The target is a TPM domain-containing protein from Spirochaetia, and the sequence used here may cover just one of its domains. The site is a largely helical surface near the N-terminus, rich in aromatic side chains and arginines, together with leucines from a helix further along the chain.

Target sequence: MSWRRFFRHFFYRFRTIHSSFSKESLERITQAITESEKEHDAELVFALESAISPLVALRGYSARERSIDVFSQLRVWDTEKNSGVLLYLLLADHDIEILVDRGINALTKPGDWEAICRAMEGNFREGKFEEGVKLGIFEITKILKKYFPKTTGDKNEIPNRPVIL

Starting design, an 82-residue minibinder: MREEIARIARERGVEAFGPDPDEAARRVEDNPSGVHVAVAQSDESDEPLVAVVISDGSDLLLAVANSPEDAVEKARELIARI

Predicted complex (target, then binder):
Amino acid sequence: MSWRRFFRHFFYRFRTIHSSFSKESLERITQAITESEKEHDAELVFALESAISPLVALRGYSARERSIDVFSQLRVWDTEKNSGVLLYLLLADHDIEILVDRGINALTKPGDWEAICRAMEGNFREGKFEEGVKLGIFEITKILKKYFPKTTGDKNEIPNRPVIL
Amino acid sequence: MREEIARIARERGVEAFGPDPDEAARRVEDNPSGVHVAVAQSDESDEPLVAVVISDGSDLLLAVANSPEDAVEKARELIARI
């Protein structure tokens, strides 16, 4: 149990996300996702959450566990080639998680995604939230281009806007 | 509102604190059997306000209020239960 984590989530519940991501920053991130999807046939979703329940946080419920729930809630699994990718940021913890569906997981190594997360977290520690997210999108795109290059006729079935939970 | 909640807490010998999570954690960890009152307020006005009362390190009381007046009343009720 961590009282520091309890109070971090307790106080973050009442903070606007715009202290970390202005409306203009969210628009630029939307554009980055849109440009990314011109390069590949996978689906990339960015979800952003300020805090979870402080009691749940106190008891050790992780950002990774939350990202699994979010993946399901946002139906990231609902793609023809099982090629959905969730990029999930829990602001109270500065914790970034990348979850990939079966079609991507079969072709990649966990270390590929973990390296991206570490690079993003480096930017978050400096308060560079937009820069960190755009770095993540760029690096994910390089992997997605390799395994799911853009083809004619594929549909974009998931909106490109960041999902604010 | 924060000042009024602090006054109510002081009447029971407790000093209210917030909004720094590191300071809050340190207070509880340094005196886990004590009584602690933390106050949070939304940056976007009119949003709920919360007081946390911790007693004996194991009892956790949490209130969410819809107005400054409601927040003071809920804080009074929580502090009275100590």

All structures and binding outcomes here come from a model, and none has been measured.

In the starting complex, the binder's second helix lies against target W3, R4, F7, R8 and F11, with a salt bridge from binder D22 to target R4. In the preceding loop, binder F17 rests on target F7 and binder P19 on target F11. The binder's strands meet target W3, F6, F10, F11, F14 and L55, while its loop residues D43 and E44 hydrogen-bond to target F14 and T16, respectively. Each design is made from and compared with the reference, meaning the best design so far, initially the starting one.

The first design, V50L, is predicted to bind about as well as the reference. Valine at this position in the binder's second strand has no lasting contact with the target, whereas leucine reaches target F10 and F14. The added hydrophobic contact brings no net gain, and V50 stays.

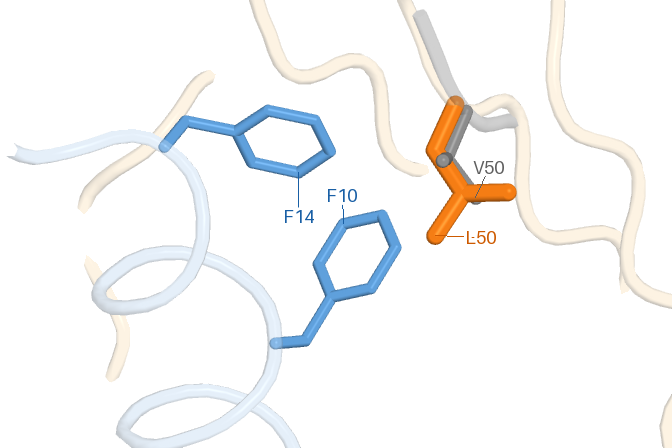
Close-up of V50L, with the old side chain in gray, the new one in orange and target F10 and F14 in blue. Only one of the repeated predictions is pictured each time, with dashes for its possible hydrogen bonds; the text follows the consensus of the predictions, so the two can differ.

P19L is disfavored by the calculation. The loop proline rests against target F11, and with leucine the model cannot place the binder reliably. Both residues are hydrophobic, so the difference may lie in proline's ring, which restricts the backbone just before the second helix.

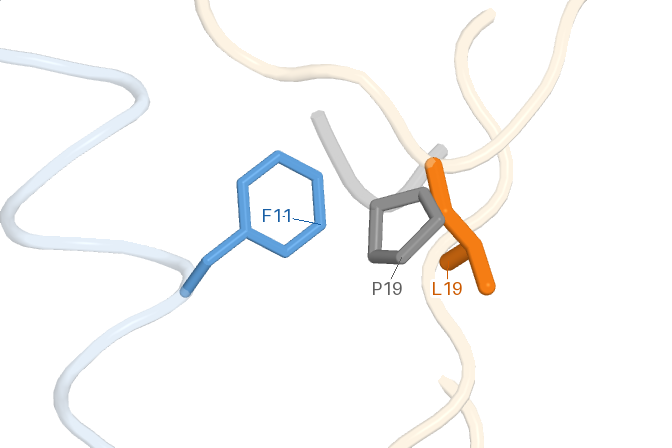
Close-up of P19L with target F11.

With G18R, the design is predicted to bind worse. The loop glycine only grazes target F11, and the arginine variant has no well-defined binding position. A positive charge may be unwelcome near an arginine-rich target helix, though there are no dependable contacts to check this against.

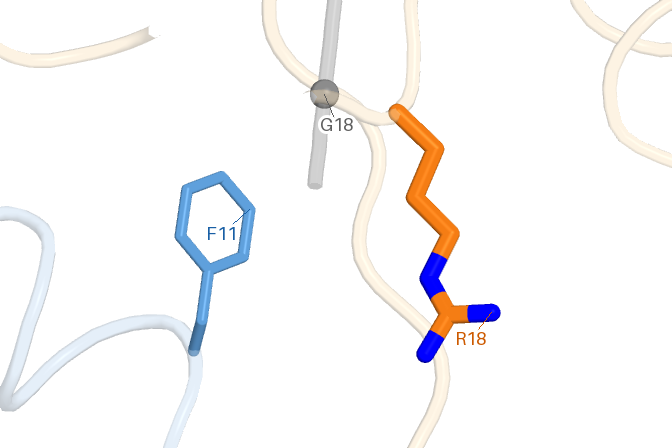
G18R laid onto the earlier design's pose, with target F11.

The calculation disfavors E29G. This glutamate in the second helix makes only marginal contact with target W3, yet the arrangement of the complex becomes uncertain without it. Glycine tends to destabilize helices, and the substitution also removes a negative charge near a basic site. Either could contribute.

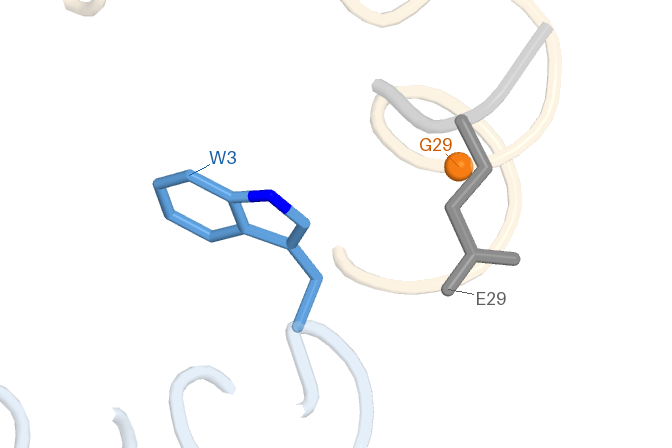
E29G superimposed on the earlier design's pose, with target W3.

I54R is predicted to bind better and becomes the reference. The isoleucine, in the second strand, has no consistent target contact, and the arginine merely brushes target W3. More changes elsewhere: binder L49 now meets target F10, binder V53 lies against target W3, and the backbone of binder S55 hydrogen-bonds to that tryptophan. The backbone hydrogen bond between binder D43 and target F14 is lost. The benefit seems indirect, perhaps from a change in how the strand sits.

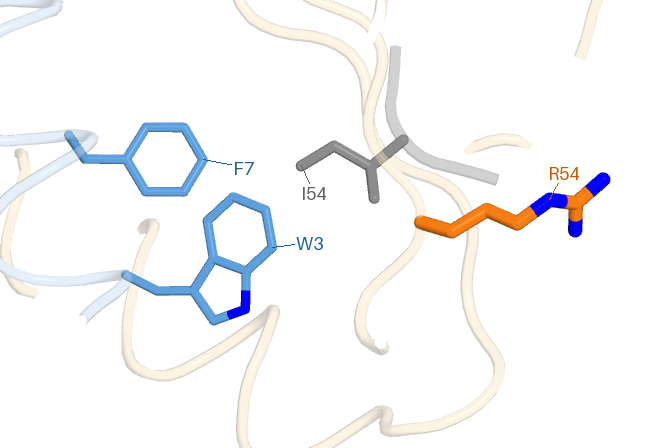
Close-up of I54R with target W3 and F7.

S55G, made on the I54R background, is favored by the calculation and carried forward. This loop position hydrogen-bonds to target W3 through its backbone both before and after, so the contacts alone do not explain the gain. Glycine may let the loop adopt that geometry with less strain.

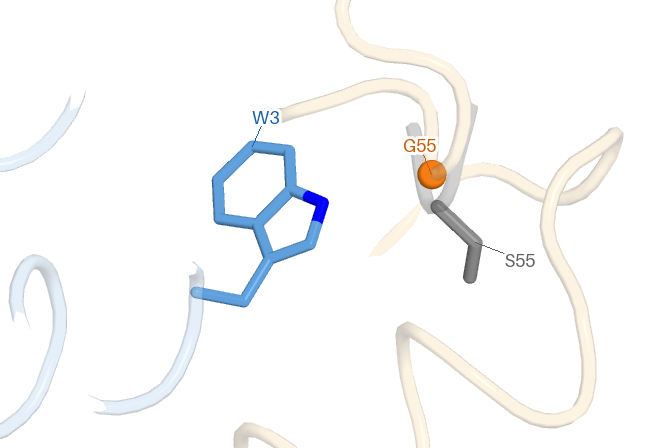
Close-up of S55G with target W3.

The design combining F17Y and A38L is predicted to bind far worse. Binder F17 lies against target F7, but tyrosine holds no stable contact there. In the first strand, A38 touches target F10, and leucine extends to target F7 and F11 as well. Binder A25 gains target F7 and binder L60 gains target L58, while binder A51 loses target F6. The hydroxyl may be hard to bury, or the leucine may crowd the aromatic cluster, but the pair does not separate these effects. Neither substitution is kept.

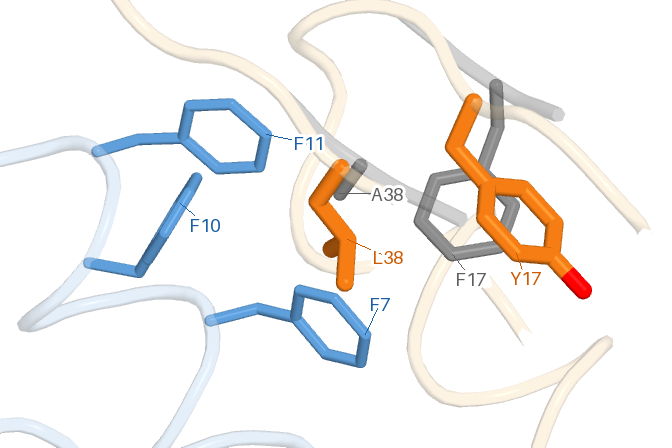
Close-up of A38L and F17Y with target F7, F10 and F11.

D20E leaves predicted binding essentially unchanged. Both acidic residues only skim target F11 from the loop before the second helix. The charge is conserved and the extra methylene finds nothing new to touch, so the reference retains D20.

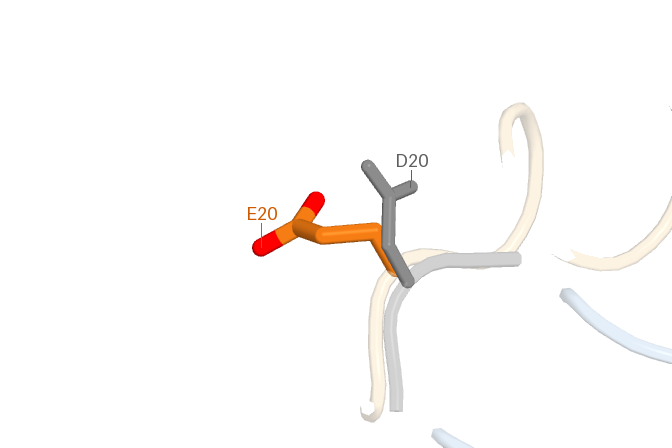
Close-up of D20E, with no target residue near enough to be drawn.

D22Y is disfavored by the calculation. The aspartate on the second helix forms a salt bridge with target R4, whereas tyrosine simply lies against that arginine. Aromatic rings can interact well with arginine, but here that contact appears to be a poor exchange for the charge pair.

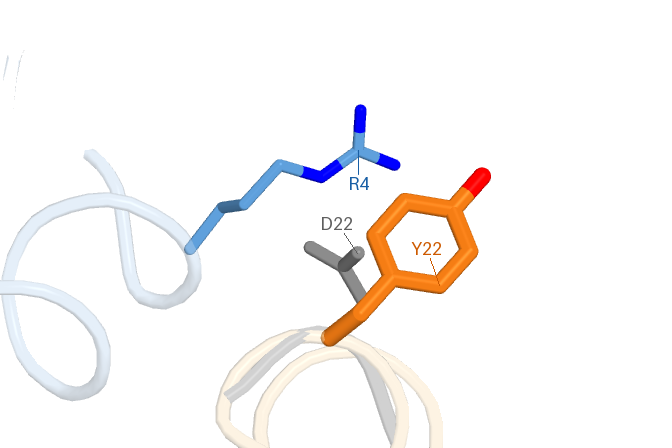
Close-up of D22Y with target R4.

Together, P19F and G55F give a design predicted to bind far worse. In the reference, binder P19 touches target F11 and the backbone of binder G55 hydrogen-bonds to target W3. With the phenylalanines, the model settles on no trustworthy complex. Both loops lose a residue with unusual backbone preferences and gain a bulky ring, so either substitution, or both, could be responsible.

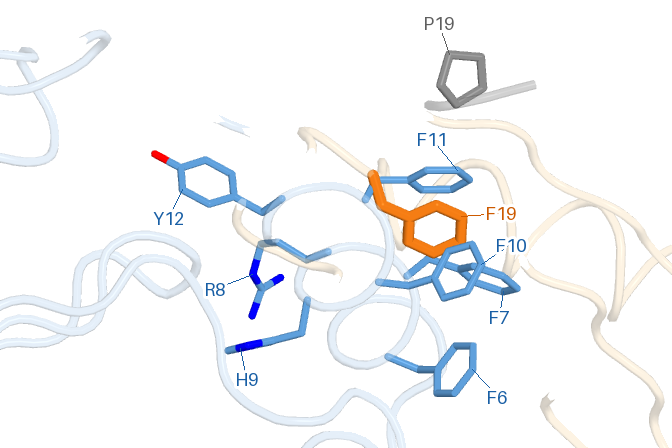
P19F laid onto the earlier design's pose, with target residues F6 through Y12.

The calculation is indifferent to G18M, and the glycine stays. Methionine, like glycine, makes only glancing contact with target F11. The position can evidently hold a long side chain, which suggests that the G18R result has more to do with arginine than with losing glycine, although the two designs start from different references.

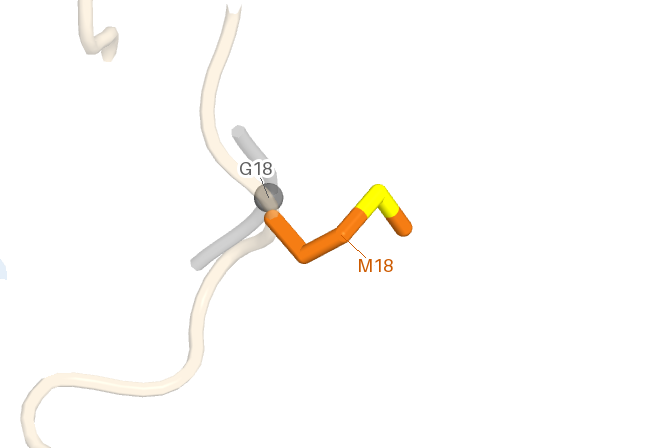
Close-up of G18M, with no target residue within drawing range.

P48Y with L60V is predicted to bind better, and both enter the reference. In the second strand, P48 has no persistent target contact, and tyrosine just reaches target F14. In the third strand, valine keeps the leucine's contacts with target F6 and L55 but gives up target W3. Binder D43 also comes to lie against target R15 and T16, hydrogen-bonding to the backbone of the latter. A better-seated loop may account for the gain, which cannot be assigned to either substitution alone.

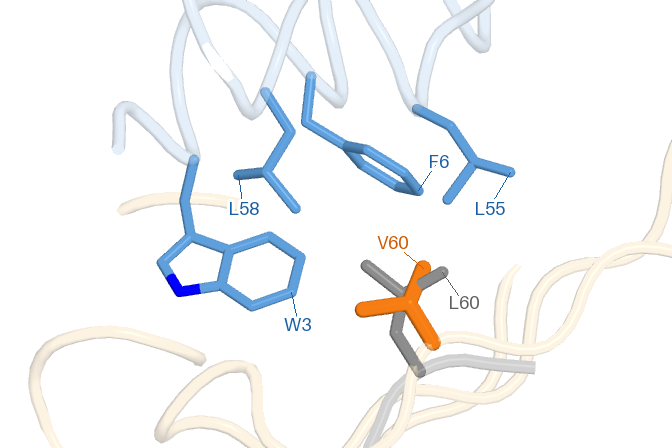
Close-up of L60V with target W3, F6, L55 and L58.

Pairing D43P with L49A makes little difference to predicted binding. Binder D43 hydrogen-bonds to the target backbone at F14 and T16 and touches target R15, while proline only rests on target F14. Binder E44 also loses its hydrogen bond to target T16. In the second strand, alanine keeps the leucine's contacts with target F10, R13 and F14, and binder A38, A40 and L62 gain target F7, F14 and F6, respectively. Nonpolar packing may offset the lost hydrogen bonds. The reference is unchanged.

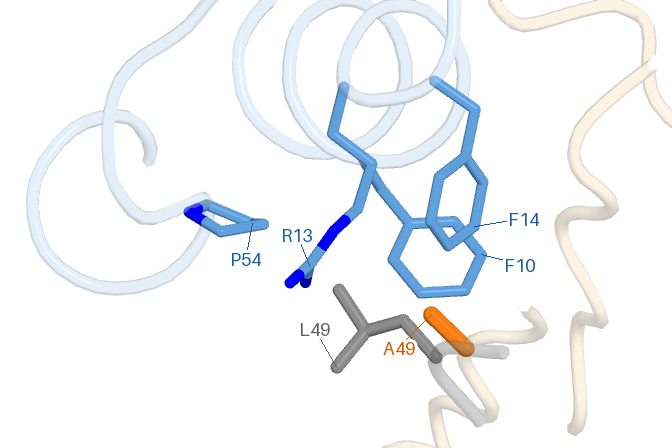
Close-up of L49A with target F10, R13, F14 and P54.

D22E comes out level with the reference in the calculation and is not adopted. Glutamate preserves the salt bridge with target R4 and also lies along that residue. Set beside D22Y, this suggests that negative charge matters more here than side-chain length.

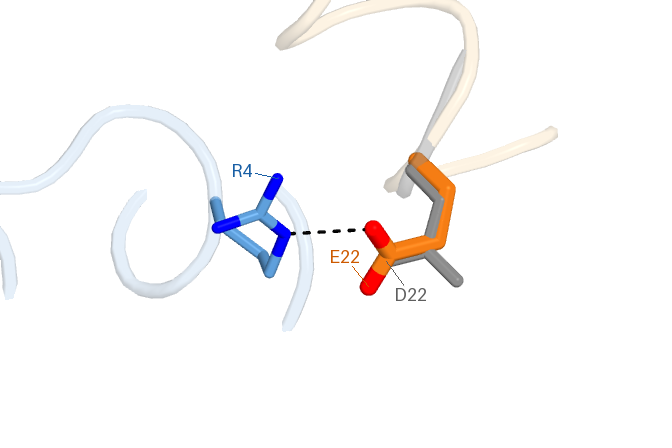
Close-up of D22E with target R4.

For L49K, predicted binding is about the same. Leucine touches target F10, R13 and F14, whereas lysine concentrates on target F10, lying against it and hydrogen-bonding to its backbone. Binder D43 trades its contacts with target T16 for a salt bridge with target R13, binder A38 gains target F7, and binder S42 loses target F14. These exchanges appear to cancel, and L49 stays.

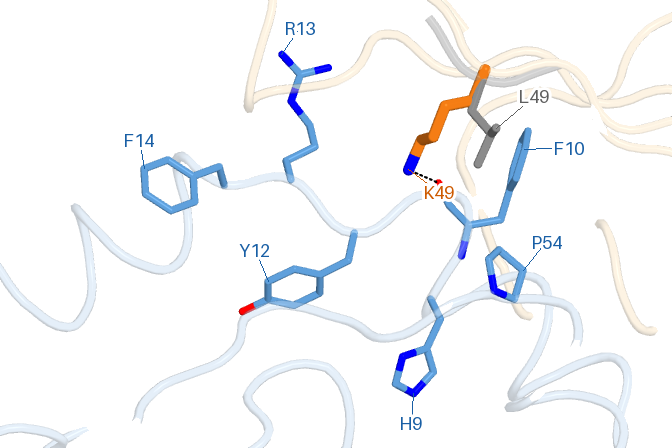
Close-up of L49K with target H9, F10, Y12, R13, F14 and P54.

A51V is predicted to bind worse. Alanine and valine both meet target F6 and F10 from the second strand, so no lost partner explains the result. The methyl group may already fill the space against these rings, leaving too little room for a branched side chain.

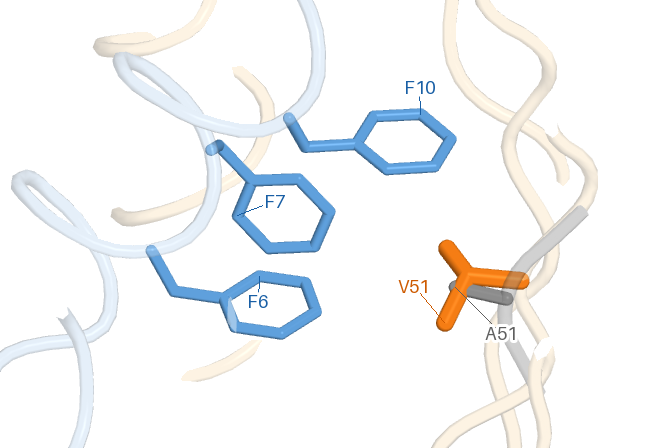
Close-up of A51V with target F6, F7 and F10.

The calculation favors F17L, which joins the reference. Leucine keeps the loop's contact with target F7, while binder E29 settles against target W3 and binder P19 loses its packing with target F11. A smaller side chain that is still hydrophobic may let the loop and the adjoining helix fit the target more comfortably.

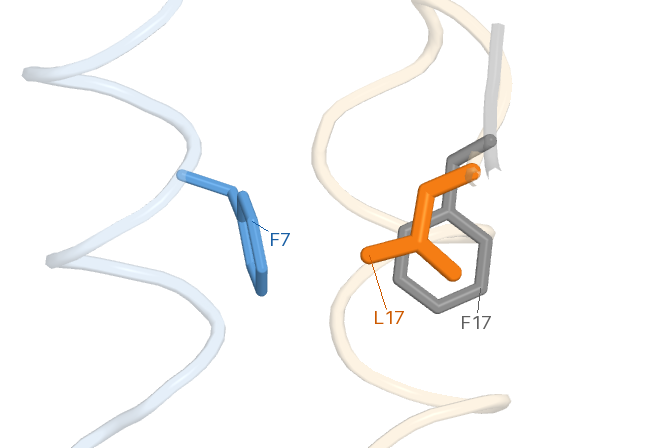
Close-up of F17L with target F7.

With A40E, the design is predicted to bind worse. Both side chains contact target F10 and F11 from the first strand, but with glutamate, binder D43 no longer lies against target R15 and T16. Placing a carboxylate beside nonpolar rings probably costs hydration, and the added bulk may displace the following loop.

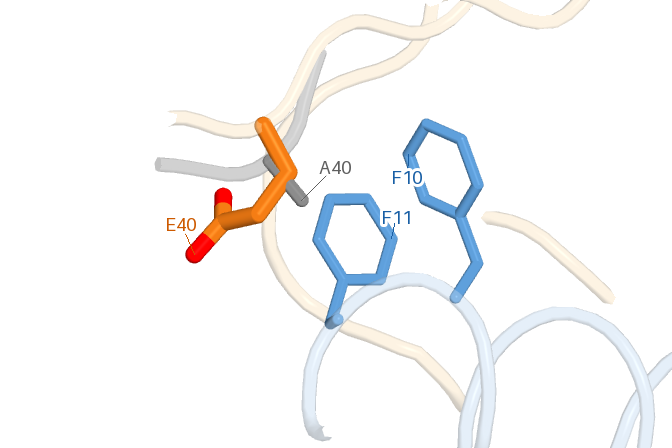
Close-up of A40E with target F10 and F11.

The best design overall carries F17L, P48Y, I54R, S55G and L60V. It is predicted to bind far better than the starting design, and its interface is modelled with confidence.

Final sequence: MREEIARIARERGVEALGPDPDEAARRVEDNPSGVHVAVAQSDESDEYLVAVVRGDGSDVLLAVANSPEDAVEKARELIARI

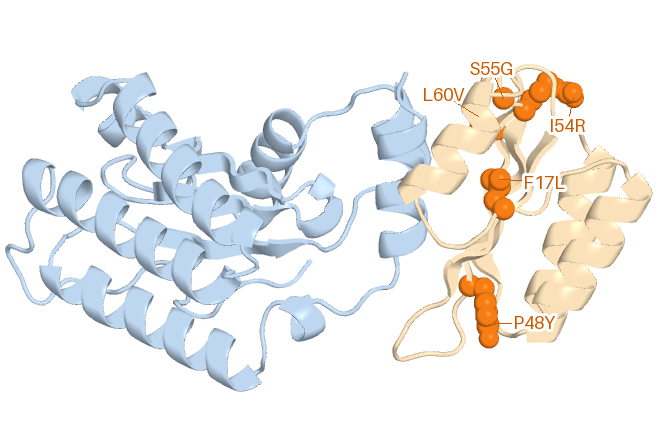
The whole final complex, with the target in pale blue, the binder in pale orange and the side chains that differ from the start as orange spheres.

Against this target, the predictions favor a compact, mostly nonpolar surface that leaves room for the rings of target W3, F6, F7, F10 and F11. Binder L17, P21, A24, A25 and V28 cover target W3 and F7 between them, while binder A38, A40, A51, V53, V60 and L62 line the sheet against target F6, F10 and their neighbors. Small or medium aliphatic side chains suit this surface: leucine is favored over phenylalanine at binder position 17, and alanine over the alternatives tried at 40 and 51. Valine at 60 is supported only together with tyrosine at 48.

Around that core, the predictions favor an acidic residue at binder position 22 to pair with target R4, and glutamate at 29, arginine at 54 and glycine at 55 near target W3. Proline is preferred at binder position 19, possibly for its effect on loop shape. Binder S42, D43, E44 and E47 engage the target loop from F14 to T16, an edge that appears to accept alternative contacts, and binder position 49 tolerates quite different side chains.

The calculations argue against extra bulk at binder position 51, glutamate at 40, arginine at 18, glycine at 29 and loss of the acid at 22. They argue most strongly against F17Y with A38L and P19F with G55F. Reaching more of the target with a larger side chain does not by itself improve predicted binding.